A protein surface rich in carboxylates poses a chemical problem: a binder must cover its few nonpolar patches without stranding charged groups away from water. The target here, a DUF1128 domain-containing protein from Bacillaceae, presents such a site, mostly helical, with a few basic side chains among the acids. Every structure and binding outcome below is a computational prediction rather than a measurement.

Target sequence: MDLSVKSGENVAFMLEQMQKQMQVVNSGVMKPEDYDIEQYDDLKDLHAYVMKKNHFSVRETEGIIQELSDLRKK

Starting minibinder, 89 residues: QKKKEEEEIEEEIELLKERIEKFLKNGKKPSRIELRILIREIKALIKQLENYSPPESEKYRKETIKILKELLKPLEKVMEEKKEEEEKQ

Here is the predicted structure of the unmutated complex.
């Protein structure tokens, strides 16, 4: 997947990858339709950060979920 | 149990210090997102220490919160600088 291309498909892919990497289930922030393409670069930066890590503390997981929530529309 | 929890927090603080030092010293600027996540982690740990602990650990908690707030200051400064850059467009 070429993430340099801004698309809704790539948004969904990045969210799915982050969800699997963090082992998060039933998170309301993993809905691709909630993200505009204008937030794509910020989402891409967050995705890169998440994919570099193998372990997530409870505090870190909560912080990343809050970042995703803040990136959502409005 | 109490001593183990304090040792785990101390280890977490040392890891946070290393992450902060790498971000600030190496000339690689962290992204706005990475910086916000680090700030959130520190604030969450402060909140954990404030919300519930045995009374006999109060001195340790207050000293630890002070250390965490000192780590937070340079990060918030960098975050403010990034906001100013964005406002300049």
């Amino acid at each position: 997947m070429d993430l340099s291309v801004k698309s809704g498909e790539n948004v969904a892919f990045m969210l799915e990858q982050m969800q699997k990497q963090m082992q998060v289930v039933n998170s309301g922030v993993m809905k691709p339709e909630d993200y505009d393409i204008e937030q794509y670069d910020d989402l891409k930066d967050l995705h890169a950060y998440v994919m570099k890590k193998n372990h997530f503390s409870v505090r870190e997981t909560e912080g990343i979920i809050q970042e995703l929530s803040d990136l959502r529309k409005k | 149990q109490k001593k183990k929890e304090e040792e785990e927090i101390e280890e977490e603080i040392e890891l946070l210090k290393e992450r902060i030092e790498k971000f600030l010293k190496n000339g690689k600027k962290p992204s706005r997102i990475e910086l916000r996540i680090l700030i959130r982690e520190i604030k969450a740990l402060i909140k954990q220490l404030e919300n519930y602990s045995p009374p006999e650990s109060e001195k340790y908690r207050k000293e630890t919160i002070k250390i965490l707030k000192e780590l937070l200051k340079p990060l918030e400064k960098v975050m403010e600088e990034k906001k100013e850059e964005e406002e300049k467009q």

The binder docks mainly through helix 2. Its I33, E34 and I37 cover a patch around target L46, Y49 and I64, while R36 and R40 pair with target acids. Its E41 lies against target E60, and A44, L45 and Q48 join E12 of helix 1 around target R59. Each variant is made from, and compared with, the best design so far, called the template. Residues belong to the binder unless marked as the target's.

In the R19K, E34S, R40K variant, the binder's predicted hold on the target is about unchanged. K40 keeps the arginine's salt bridges to target E67 and D70, S34 still touches target Y49, and K19 on helix 1 gains a bridge to target E60. The template stays as it is.

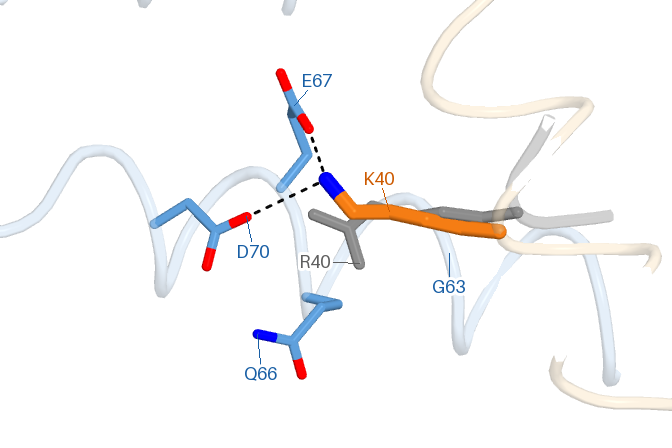
R40K beside target G63, Q66, E67 and D70, with the old side chain gray, the new one orange and target residues blue. These views use one predicted model apiece and draw its polar contacts as dashes; the description keeps to bonds found in a majority of the models.

As far as predicted binding goes, I33M with E34R and E41K is severely detrimental. The original residues lie against target D45, L46, Y49 and E60, but the variant cannot be placed reliably, so its contacts are unknown. Adding positive charge opposite an acidic surface does not guarantee a gain.

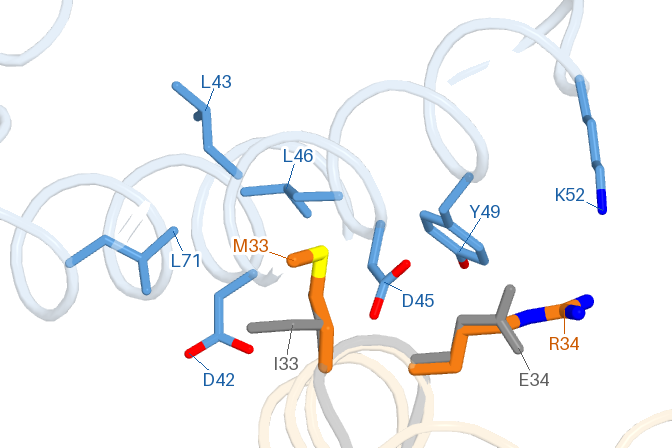
I33M and E34R, overlaid on the template's pose, near target D45, L46, Y49 and K52.

Modeled binding under E12D and E34K is impaired. E12D shortens the acid that pairs with target R59, and E34K reverses the charge beside target Y49. Again no dependable arrangement emerges. This variant and the previous one both put a base at 34, which casts suspicion on that choice.

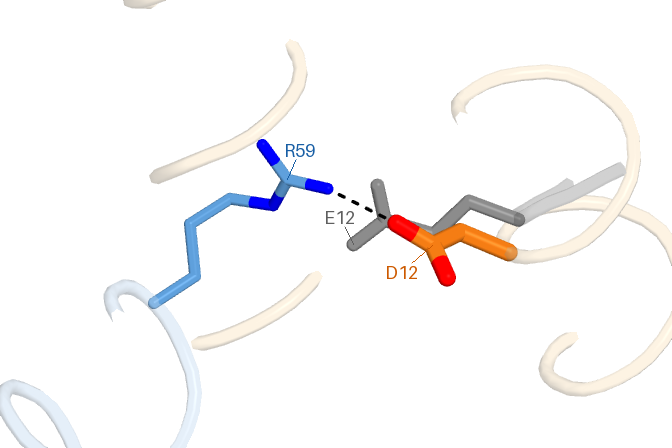
E12D beside target R59.

When E12D, R40N and A44I are modeled, the complex is stabilized, and this variant becomes the template. D12 keeps the salt bridge to target R59. N40 gives up the bridges to target E67 and D70 and hydrogen bonds to the backbone of target G63, while I44 reaches target E62. Glycine leaves its backbone accessible, which plausibly suits a short amide, though the mutations share the credit.

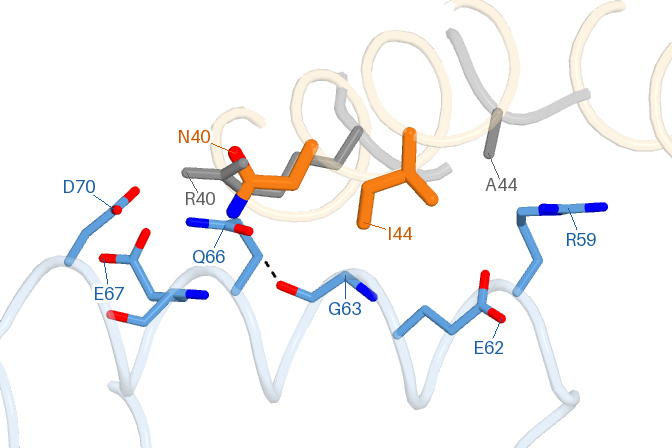
R40N and A44I among target R59, E62, G63, Q66, E67 and D70.

Our model estimates that D12N with E41P greatly diminishes binding, and it finds no trustworthy docking. N12 lacks the charge that pairs with target R59. Proline, replacing a glutamate that lies against target R59 and E60, has no backbone NH and may distort helix 2.

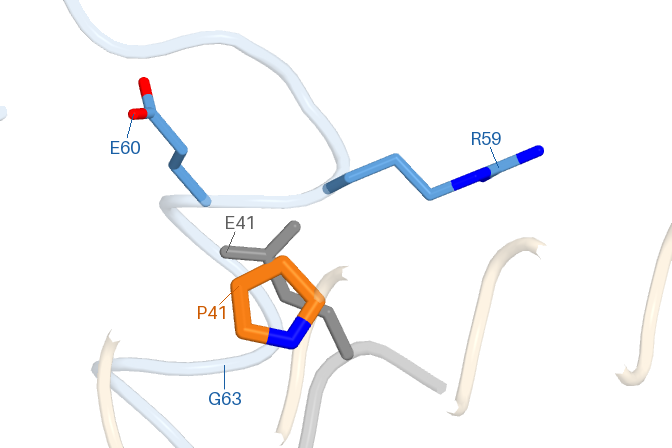
E41P near target R59, E60 and G63.

In the L15E, E41M variant, the binder's predicted hold is stronger, and both mutations enter the template. M41 rests on target R59 and E60 as the glutamate does, probably with less repulsion. Yet E15 brings a new acid near target E60, from a helix 1 position that had no lasting contact. R19 also gains a hydrogen bond to target Y49, while approaching the like charge of target K53.

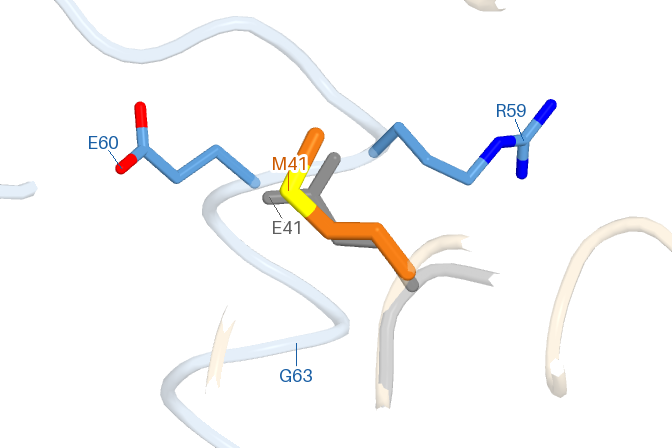
E41M near target R59, E60 and G63.

For predicted binding, I33V with S53P is roughly neutral, so the template is kept. Valine, one carbon smaller, covers the same target D45, L46 and Y49. Position 53 lies in a binder loop and makes no persistent contact in either form.

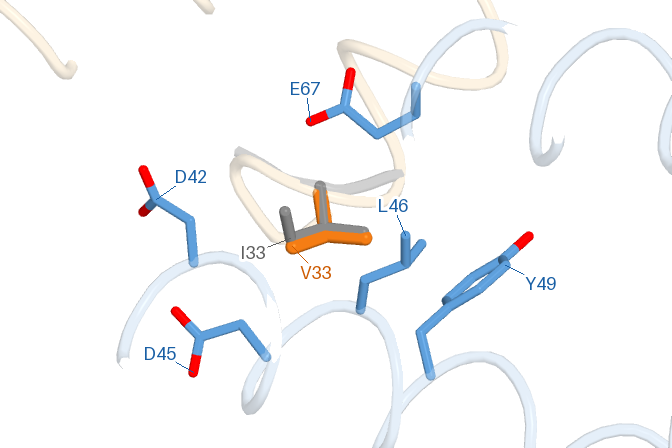
I33V beside target D45, L46 and Y49.

Computed binding under R32W, N40L and I44T is badly impaired. W32, on helix 2, loses the arginine's salt bridge to target D42. L40 still touches target G63, but its side chain cannot hydrogen bond, and T44 keeps target R59 while losing target E62. Any of these losses could contribute.

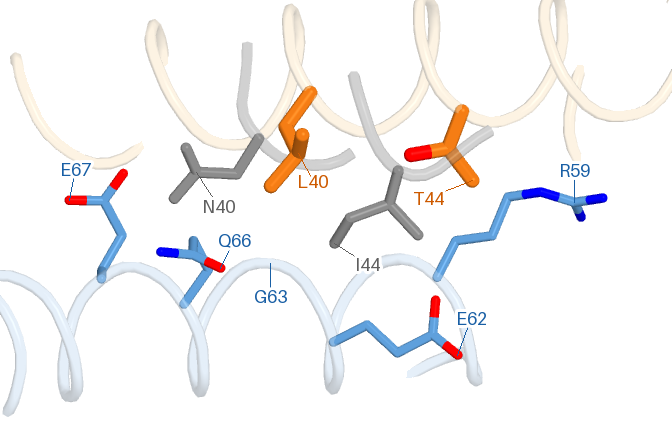
N40L and I44T facing target R59, E62, G63 and Q66.

When R36H and I44R are modeled, the complex is strongly destabilized. H36 replaces a salt bridge to target E67 with a hydrogen bond. R44 gains a bridge to target E62 but no longer lies against target R59. An exposed ion pair competes with water, so it may repay little of what is lost.

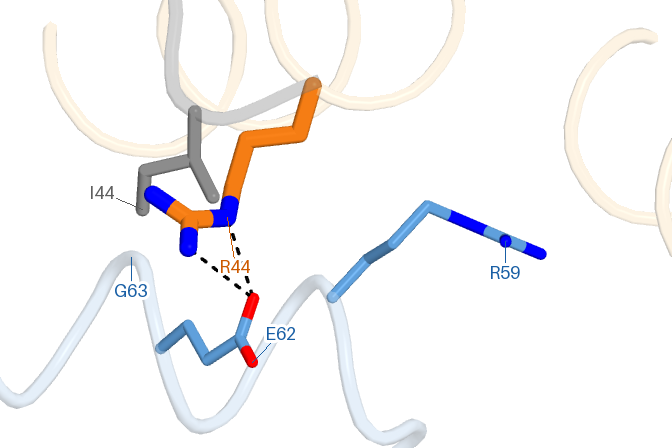
I44R near target R59, E62 and G63.

The model estimates that E34P with N40F sharply diminishes binding. P34 still meets target Y49, and F40 spreads onto target E62 but forfeits the backbone hydrogen bond. I37, M41 and I44 all lose contacts, suggesting that the bulky ring, the proline or both shift helix 2.

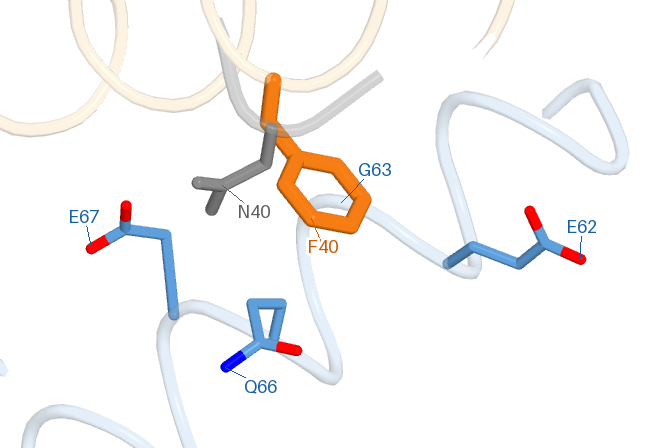
N40F against target E62, G63, Q66 and E67.

In the R32Q, N40L variant, the predicted hold on the target is weaker. L40 touches target G63, Q66 and E67, but the hydrogen bond is gone, and Q32 drops the bridge to target D42. Nonpolar contact seems not to make up for these polar interactions.

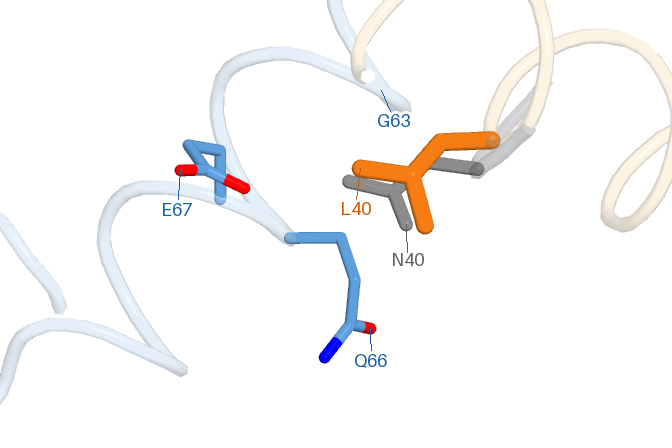
N40L against target G63, Q66 and E67.

As far as modeled binding goes, I33V with Q48I is beneficial, and the pair is carried forward. V33 keeps the isoleucine's contacts, while I48 gives up a hydrogen bond to target R59 and only grazes it. Since I33V appeared earlier in a neutral variant, Q48I is the likelier cause, but the contacts do not explain the gain.

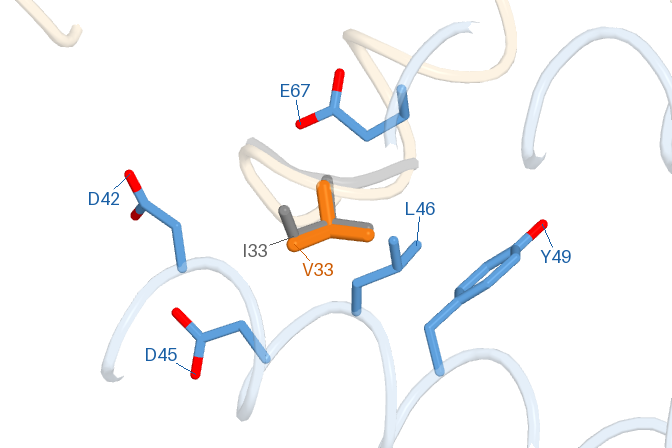
I33V with target D42, D45, L46 and Y49.

Predicted binding under N40G and I44R is greatly impaired. G40 loses its grip on target G63 and Q66, and R44 merely brushes target R59 and E62, where isoleucine sits against the latter. Glycine's flexibility may also loosen the helix.

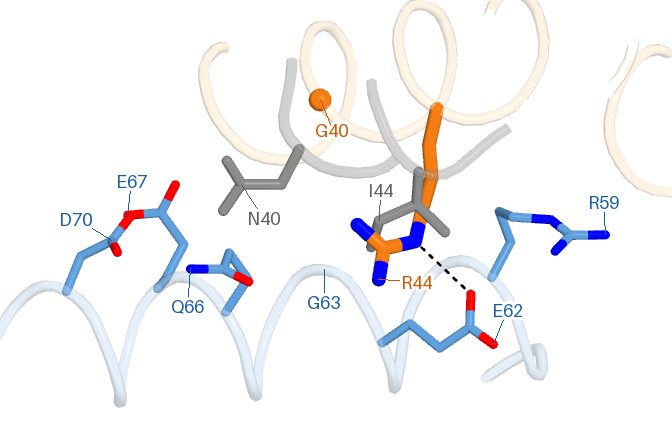
N40G and I44R opposite target R59, E62, G63 and Q66.

When R19K and I37N are modeled, the complex is heavily destabilized, with no reliable placement. In the template, R19 bonds to target Y49 and E60, and I37 nestles among target Y49, E60 and I64. R19K is tolerated in the first variant, so the more probable fault is a polar amide in the isoleucine's largely nonpolar seat.

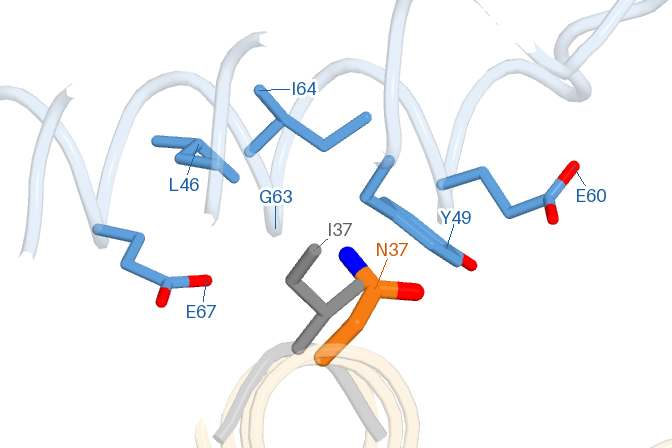
I37N among target L46, Y49, E60 and I64.

Our model estimates that E15H, N40S and L45E together diminish binding. The charges look favorable: H15 removes an acid near target E60, and E45 adds a salt bridge to target R59, which leucine only touches. However, S40 hydrogen bonds to target E67 in place of the target G63 backbone, and that exchange or the loss of leucine may outweigh the gains.

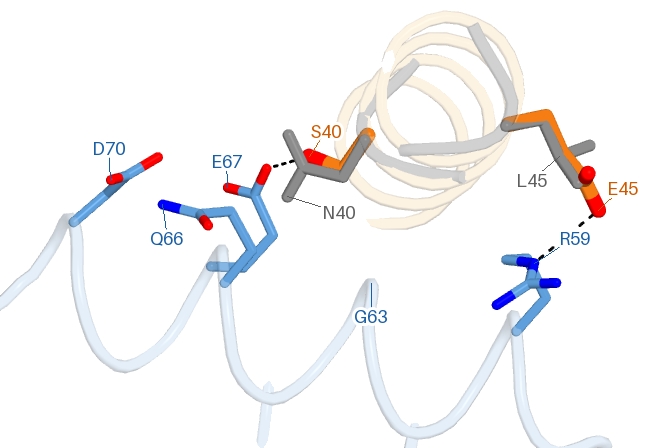
N40S and L45E with target R59, G63, Q66 and E67.

In the Q1S, E5I variant, the computed hold is stronger, and this becomes the template. Position 1 is at the chain's tip and position 5 is in helix 1. Neither engages the target steadily before or after, so the contacts offer no explanation.

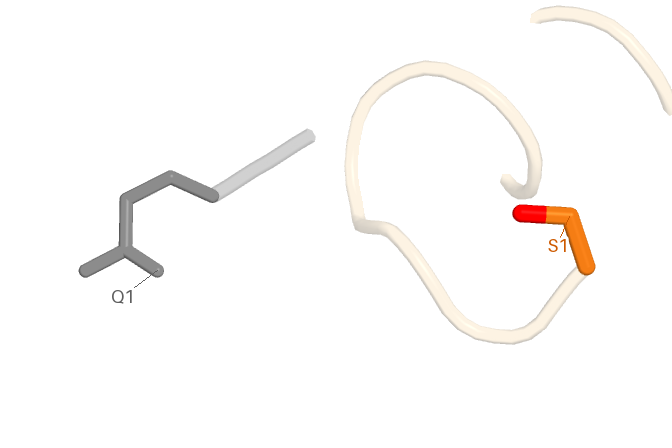
Q1S, with the old binder overlaid on the new pose and no target residue near enough to draw.

For predicted binding, the combination of D12S, R19D and I37V is highly detrimental. S12 loses the salt bridge to target R59, and D19 loses the arginine's bonds to target Y49 and E60. V37 retains only target I64. Both helices give up contacts, so no single mutation can be blamed.

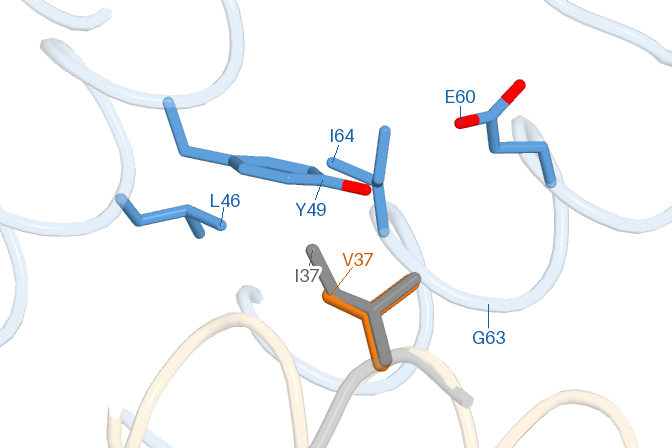
I37V among target L46, Y49, E60 and I64.

Modeled binding under E15K, R19N and M41H is impaired. K15 turns repulsion from target E60 into a salt bridge and bonds to the backbone of target H55, though it nears the positive target K53. H41 keeps the methionine's neighbors, while N19 lets go of target Y49 and E60. The new bonds apparently fail to offset losing the arginine, the methionine or both.

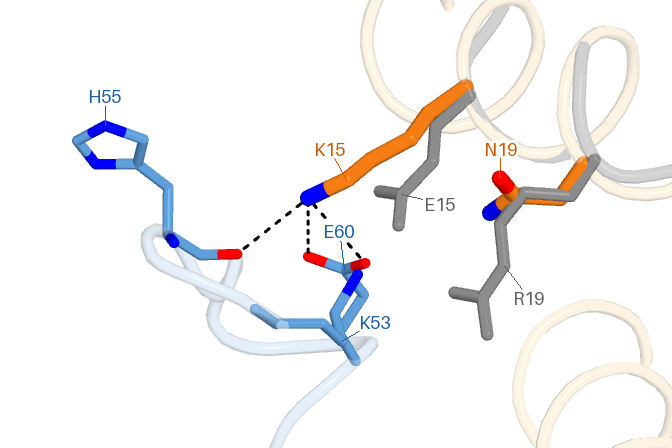
E15K and R19N near target K53, H55 and E60, with the old binder overlaid on the new pose.

The best design carries Q1S, E5I, E12D, L15E, I33V, R40N, E41M, A44I and Q48I. It is predicted to bind far better than the start, and its interface is modeled with confidence.

Its sequence is: SKKKIEEEIEEDIEELKERIEKFLKNGKKPSRVELRILINMIKILIKILENYSPPESEKYRKETIKILKELLKPLEKVMEEKKEEEEKQ

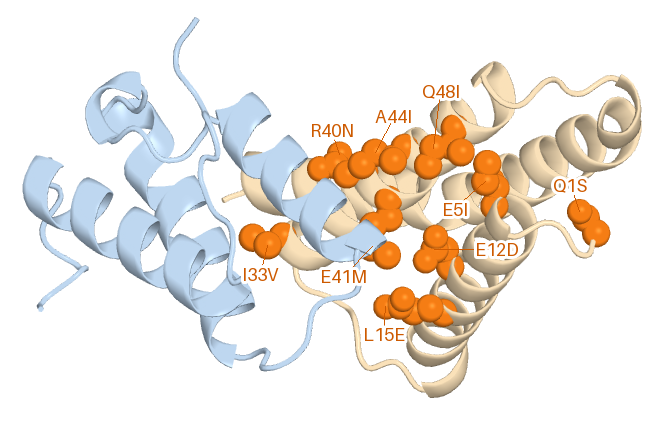
The whole complex, with the target pale blue, the binder pale orange and side chains that differ from the start as orange spheres.

The predictions favor a binder with a nonpolar stripe along helix 2: valine or isoleucine at 33 and isoleucine at 37 around target Y49, then methionine at 41, isoleucine at 44 and leucine at 45 against target R59, E60 and E62. Charged target residues have hydrocarbon stems, so they need not always be met with an opposite charge. Within the stripe, position 40 favors asparagine, which bonds to the backbone of target G63. Every variant that replaces it fares worse, though each also carries other mutations.

Around the stripe, the favored designs keep an acid at 12 for target R59, arginine at 19 for target Y49 and E60, and arginine at 36 for target E67. The predictions argue against proline or glycine in the contact helix, a base at 34, a smaller or polar residue at 37 and arginine at 44. Because the mutations come in groups, these preferences are inferences, as is the broader caution against trading close packing or a backbone hydrogen bond for an extra salt bridge.